# An antibody Fv against cytidine deaminase

The target, cytidine deaminase: MIIKLTELARSAHENSYSPYSRFRVGAALLAKSGRIYIGANFENSSFGAGSCAERVALGSALAAGEREFEAICVYADRTVTPCGICRQALSEFGDMAVICAGDDGGRREYMLSELLPAAFSDEALH

The starting antibody Fv: VH: EVQLVESGGGLVKPGGSLRLSCAASGYNYNTRYSHWVRQAPGKGLEWIGYILTSSGLTHYNEKFKTRFTISVDKAKNSAYLQMNSLRAEDTAVYYCTRFLIFLPSRQYWGQGTLVTVSS VL: DIQMTQSPSSLSASVGDRVTITCRASEDIDEDLAWYQQKPGKVPKLLIYDASILQTGVPSRFSGTGSGTDYTLTISSLQPEDVATYFCQQTGTGTITFGQGTKLEIK

Folding the sequences together gives this model.
Amino acid sequence: MIIKLTELARSAHENSYSPYSRFRVGAALLAKSGRIYIGANFENSSFGAGSCAERVALGSALAAGEREFEAICVYADRTVTPCGICRQALSEFGDMAVICAGDDGGRREYMLSELLPAAFSDEALH
Amino acid sequence: EVQLVESGGGLVKPGGSLRLSCAASGYNYNTRYSHWVRQAPGKGLEWIGYILTSSGLTHYNEKFKTRFTISVDKAKNSAYLQMNSLRAEDTAVYYCTRFLIFLPSRQYWGQGTLVTVSS
Amino acid sequence: DIQMTQSPSSLSASVGDRVTITCRASEDIDEDLAWYQQKPGKVPKLLIYDASILQTGVPSRFSGTGSGTDYTLTISSLQPEDVATYFCQQTGTGTITFGQGTKLEIK
């Protein structure tokens, strides 16, 4: 499964629309149903109008009716972890495995909860 | 660190029953699959089944599903293996182990408990 | 049920030798294969998962290859501490099946 997710994420990252940063990112999201959803980042000259690969994959999965996830692979030109916005977006649907890989040959494994520790309590927010 | 401790093994006569326990000290996402695996003396490993600790959903090796039942007590962070109609060939060390099926890199094993089925 | 057949069942080799153990699945398991090492009196230890991914802390002399039904564990240069029984494990079908094991000894 991990190699399959990684290859799908790598293939998706080839289709990135990243003319401004020149940094390509692909994602492959495994739902509990066994279905896999892909995404690639797209950029805009107004940066707020773009989206990361992880949120594109998540959006595709949600549109197909998925609500529960097992893992996401993020493949980029260089091995990176998801950004904070993507960590938060994914965390809405519970914990999952996060596999990070890149053209540099790097590979790292996390749980999403390790990258975005448990939500603060009401007392932590006072 | 998650640690698993099996208990409840011992000597039992053929046709008897035995309940094994697996107490876990700790929890994380990797521990939501609780498996039972056995190893007869001088033999290989044999998977019995798993339970999802969150939902109680089970999957069994078909060989065992009529005689063996896996359950969980979430309050005690414990999983159980109920073995009925025991036979001599059920003599083995029984392990509890916890790992995600699709990402087994973070796995935990107990030390095993011996079950001997003998007249 | 998927059957996993390991070959050979036992093996004797010298320190420094290249050792190869094979595992054959009765059907395609889509690289959802792990390799375990078990020393006498010890619990099994994961070496390799997803056919080729080396577990953290496992020496680089261990490697895995294969696809479909045929998988191979290789020890590039056998060391004295590698004396153990080795098992393959499939997870590709929602059930789990171990191979029967390969006992590795030093000559």

The site combined the target's helical N-terminus, strand residues such as A71, A97, E109 and M111, and the charged K32, E70 and E114. The light chain met the N-terminus, while CDR-H1 and CDR-H3 covered the adjoining surface.

None of these antibodies was made or assayed; every structure and binding effect was computed. Numbering runs sequentially along each chain. Binder residues are marked heavy or light, and the rest belong to the target. Each design was built on, and compared with, the best so far, which we call the reference.

## CDR-H1 and its neighbors

We began with heavy Y29→K/light Y49→F, and predicted binding was far weaker. Heavy Y29 had rested on the target's D95, M96 and M111. Light Y49, a framework residue, had lain against I2 and E109 and hydrogen-bonded to E109. Lysine offered no ring and phenylalanine no hydroxyl, so either could have hurt, but the complex was too uncertain to say.

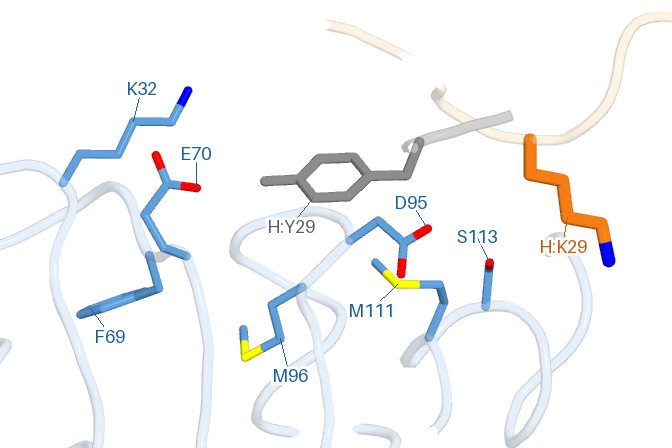
Heavy Y29→K, laid onto the earlier pose near D95, M96 and M111, with the old side chain gray, the new one orange and target residues blue. Throughout, dashed lines are the polar contacts of just the one model drawn; the text goes by what most predictions agree on, which may be fewer bonds.

Heavy N30→H/light Y49→N was computed to be strongly unfavorable. Heavy N30 had touched M111, where histidine would need more room, and asparagine was probably too short to stand in for light Y49. No reliable pose emerged.

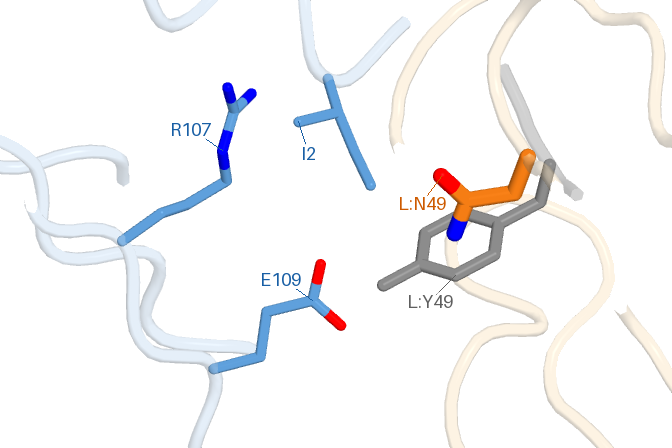
Light Y49→N beside the target's I2, R107 and E109.

With heavy R32→A/heavy L103→D, computed binding went down sharply. The arginine had formed a salt bridge with E70, although it also sat near the target's positive K32. The leucine had covered I2. Removing the bridge and bringing a carboxylate to a nonpolar surface were both plausible costs, though the new contacts could not be established.

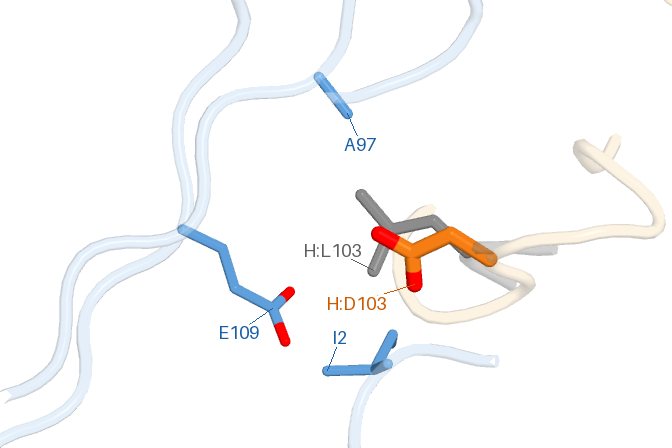
Heavy L103→D, laid onto the earlier pose near I2, A97 and E109.

Heavy Y29→N/light Y49→W was less likely to bind, by the model. A small amide could hardly cover the methionines as heavy Y29 had, and tryptophan kept a ring at light 49 but changed its size and hydrogen-bond geometry. Again the placement was uncertain.

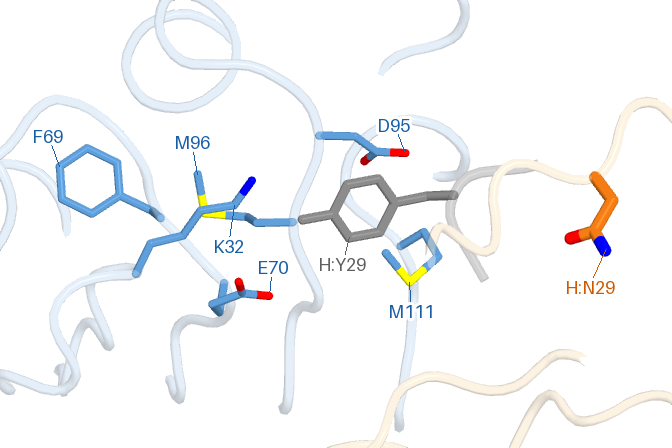
Heavy Y29→N, laid onto the earlier pose near D95, M96 and M111.

## Around CDR-H3

Heavy L103→F/heavy R106→K left predicted binding about the same. Lysine kept the salt bridge to E114, and phenylalanine reached beyond I2 to M1, L5, L30, A71, A97 and I99. Meanwhile its neighbor, heavy F102, lost E70, A71 and A97. One ring seemed to have taken over from the other, and the starting design remained the reference.

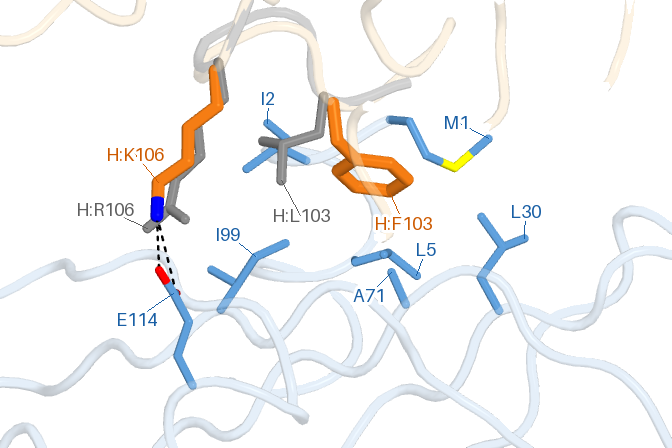
Heavy L103→F/heavy R106→K with the target's M1, I2, L5, L30, A71, I99 and E114.

For heavy F102→L/light Y49→N, predicted binding was much weaker. Heavy F102 had lain on E70, A71 and A97, and leucine preserved its nonpolar character. But light Y49 was gone too, and without a dependable pose we could not judge the leucine separately.

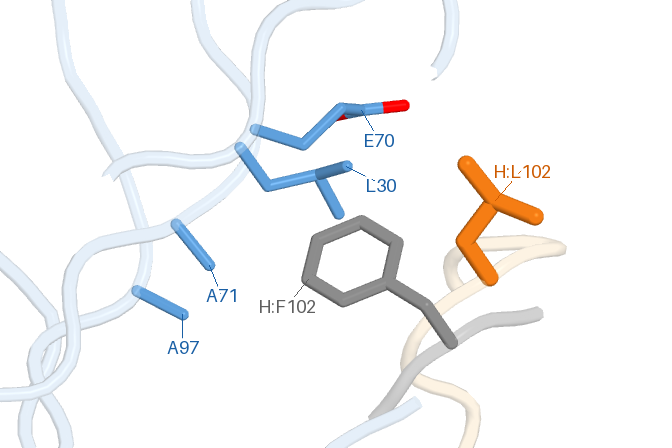
Heavy F102→L near the target's L30, E70, A71 and A97.

Heavy T53→P/heavy F102→V was computed to be strongly favorable and became the reference. Valine kept E70 and A71 and reached M1 in place of A97. Around it, heavy L103 picked up A97, heavy Y33 settled against E70 and heavy L52 against K32, while heavy Y29 left D95, M96 and M111. The smaller side chain may have let the loops seat differently. Neither residue at heavy 53 made steady target contact, but proline could have stiffened CDR-H2, so the credit belonged to the pair.

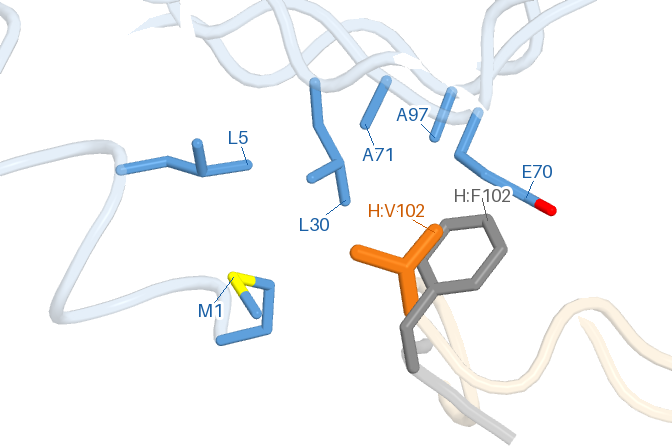
Heavy F102→V among the target's M1, L5, L30, E70, A71 and A97.

On that new reference, heavy N28→T/heavy P104→I made computed binding go down. Heavy N28 had hydrogen-bonded to S113, and threonine did not. Heavy 104 had no lasting contact before or after, though its proline may have shaped CDR-H3. Heavy Y33 gained a hydrogen bond to K32, but packing on K32, M1 and I2 was lost elsewhere.

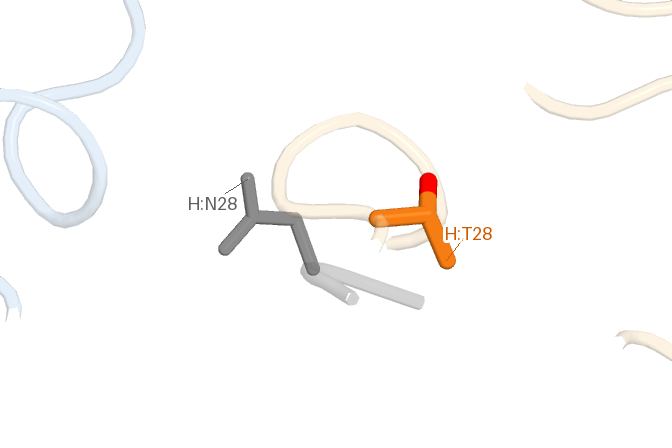
Heavy N28→T, with the old binder laid onto the new pose and no target residue close enough to draw.

Heavy L100→F/light D50→N also gave weaker predicted binding. The ring extended the leucine's contact with M111 to E70, D95 and M96, while heavy Y33 lost E70. Light D50 had hydrogen-bonded to the backbone of M1, I2 and I3; asparagine merely touched I2, and light I53 slipped off I2 and I3. A carboxylate suits the exposed backbone NH groups at the start of a helix, and losing it may have outweighed the broader packing.

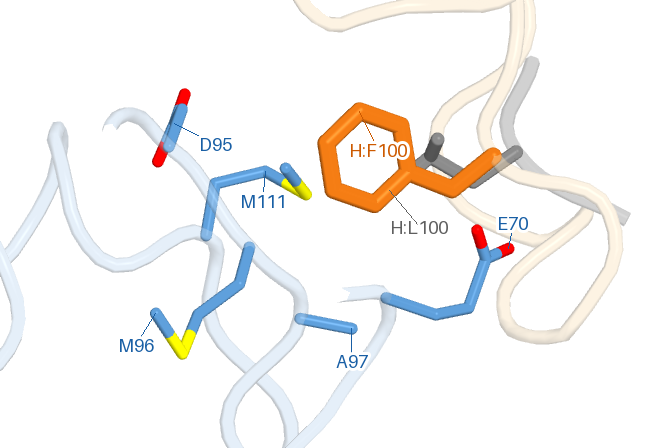
Heavy L100→F with the target's E70, D95, M96, A97 and M111.

## The light chain and CDR-H3 together

Light Y49→N/light D50→W was far less likely to bind, by the model. These adjacent residues had gripped both E109 and the N-terminal backbone. The replacements removed the tyrosine ring and put a bulky indole where the carboxylate had fitted, and the model could not place the antibody with confidence.

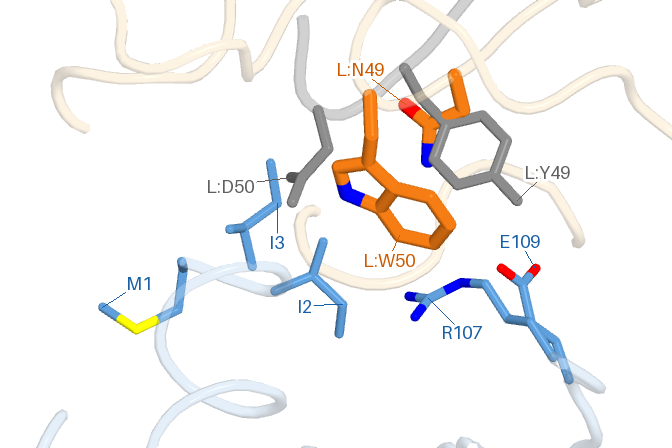
Light Y49→N/light D50→W near the target's M1, I2, I3, R107 and E109.

Computed binding fell steeply with heavy L100→Q/light Y49→L. Glutamine still lay on M111, although as a more polar partner. Leucine kept I2 but lost both the packing and the hydrogen bond with E109. The pose shifted, and heavy L52 left K32. Nonpolar contact alone seemed a poor substitute for the tyrosine, though glutamine may have shared the blame.

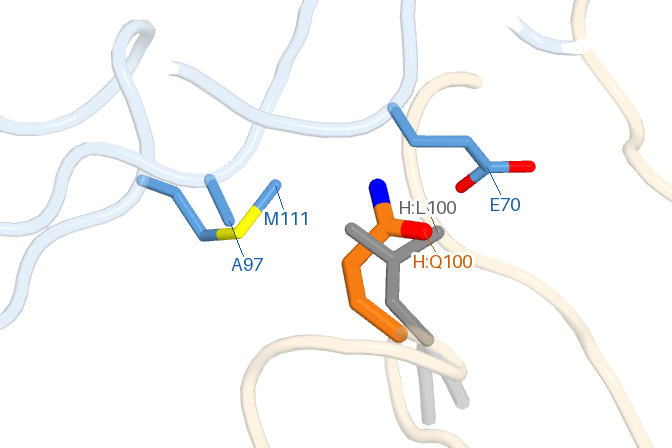
Heavy L100→Q beside the target's E70, A97 and M111.

Heavy L103→G/light D50→E was computed to be highly unfavorable. Glycine removed the side chain that had covered A97 and E109, and probably loosened the loop. Glutamate kept the charge of light D50, but its extra carbon may have spoiled the fit to the backbone. No trustworthy pose was available to check either idea.

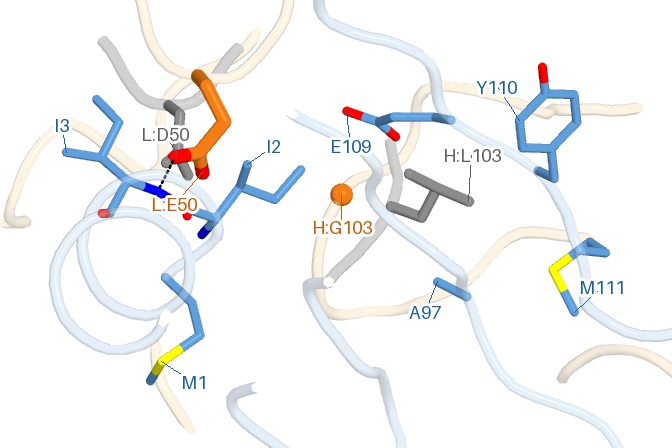
Heavy L103→G/light D50→E near the target's M1, I2, I3, A97 and E109.

After heavy P104→F/light Y49→F, predicted binding was far weaker and the pose unresolved. Heavy P104 had made no steady contact, so any role was probably in loop shape. At light 49, phenylalanine again lacked the hydroxyl that had bonded to E109.

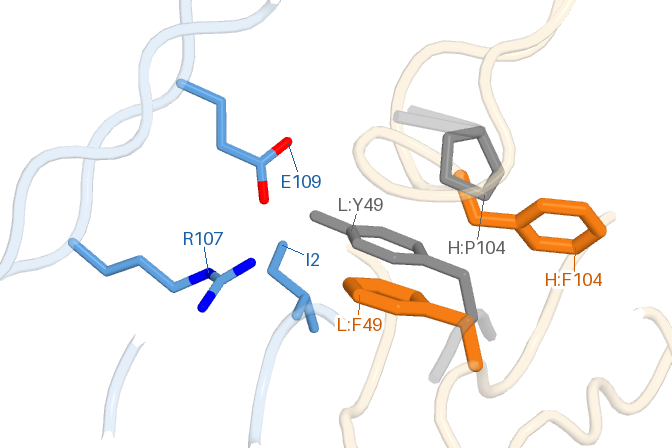
Heavy P104→F/light Y49→F with the target's I2, R107 and E109.

## CDR-H2 and the rim

Heavy L52→D/heavy S55→N gave stronger predicted binding and became the reference. Leucine had only leaned on the target's K32, whereas aspartate formed a salt bridge with it. Asparagine hydrogen-bonded to E68, where serine had made no regular contact, and heavy S54 gained a hydrogen bond to K32. Polar partners appeared to suit these charged loop residues, although the two replacements were not tested apart.

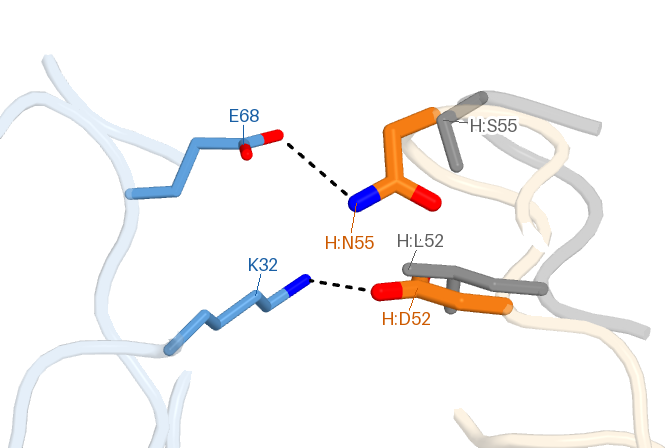
Heavy L52→D/heavy S55→N facing the target's K32 and E68.

Against this reference, heavy L57→S/heavy I101→F was computed to be unfavorable. Heavy 57 stayed clear of the target, and heavy 101 only grazed E70 in either form. Farther away, light I53 lost R107. The local contacts did not explain the decline.

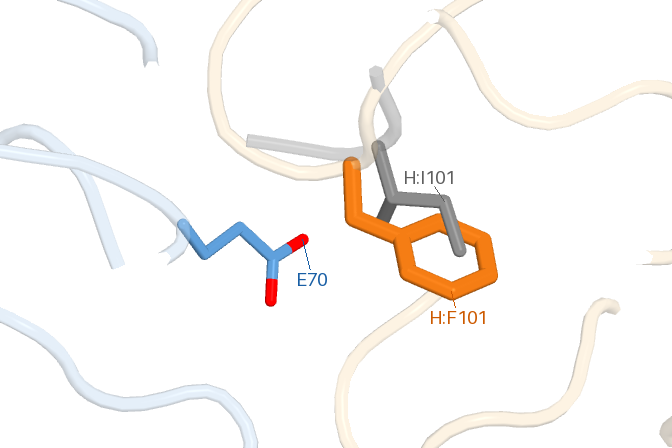
Heavy I101→F near the target's E70.

Heavy I101→F/light I53→F was less likely to bind, by the model. This time heavy F101 made no steady contact. Light I53 had fitted against I2, I3 and R107, and the ring kept only R107. Light Y49 also lost I2, light D50 its bond to the M1 backbone, and heavy Y33 its packing on E70. Heavy V102 gained I2 and light E31 gained I3, apparently without compensating. The added bulk may have disturbed the fit at the N-terminus.

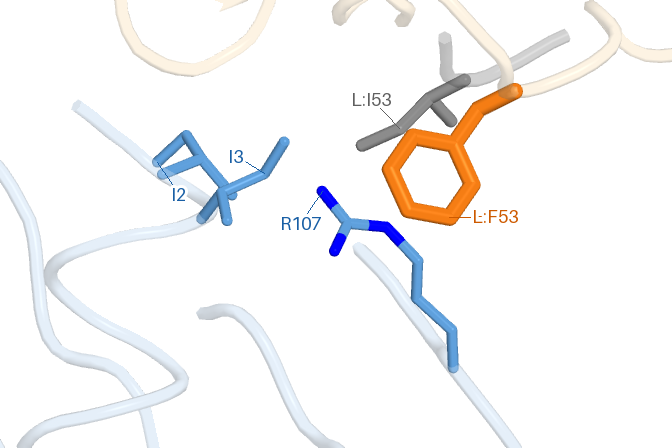
Light I53→F beside the target's I2, I3 and R107.

With light D30→E/light E31→G, computed binding was essentially unchanged. The aspartate had only brushed K4, and the longer glutamate formed a salt bridge with it. Light 31 had no stable contact either way. A bridge at the rim may gain little in competition with water, or the glycine may have offset it. The pair was not kept.

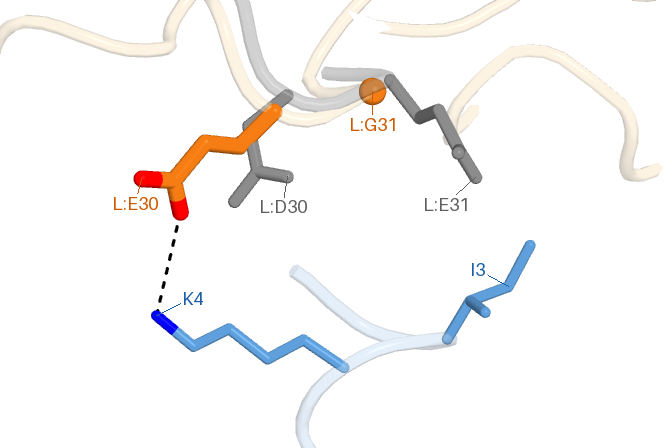
Light D30→E/light E31→G near the target's I3 and K4.

## What this target asks of a binder

The best design carried heavy L52→D/heavy T53→P/heavy S55→N/heavy F102→V. Its predicted binding was far stronger than at the start, and its interface was modelled with moderate confidence.

Its sequence: VH: EVQLVESGGGLVKPGGSLRLSCAASGYNYNTRYSHWVRQAPGKGLEWIGYIDPSNGLTHYNEKFKTRFTISVDKAKNSAYLQMNSLRAEDTAVYYCTRFLIVLPSRQYWGQGTLVTVSS VL: DIQMTQSPSSLSASVGDRVTITCRASEDIDEDLAWYQQKPGKVPKLLIYDASILQTGVPSRFSGTGSGTDYTLTISSLQPEDVATYFCQQTGTGTITFGQGTKLEIK

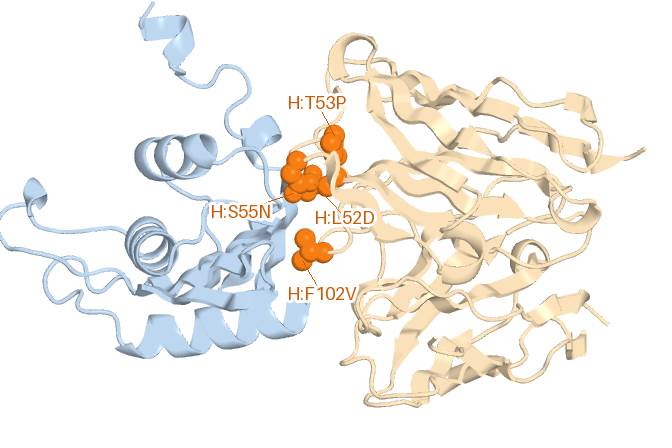
The final complex, with the target pale blue, the binder pale orange and side chains that differ from the start as orange spheres.

Because replacements came in pairs, the lessons about single positions are inferences. At the target's N-terminus, the predictions favored a short acid at light 50 for the M1–I3 backbone, supported by light D32, and isoleucine at light 53 against I2, I3 and R107. They favored tyrosine at light 49, which combined packing on I2 with a hydrogen bond to E109.

In the center, they favored compact nonpolar side chains: heavy V102 on M1, E70 and A71, heavy L103 on A97, E109 and M111, and heavy L100 on M111. Prolines at heavy 53 and 104 may have held the loops in shape.

Around that core, they favored polar partners: heavy D52 and S54 for K32, N55 for E68, Y33 for E70, S105 for E109, and the positive heavy R32 and R106 for E114.

The predictions argued against replacing light Y49 or D50, even conservatively, against acid or glycine at heavy 103, and against added bulk at heavy 101 or light 53. Broader packing or an extra salt bridge did not, alone, guarantee stronger predicted binding.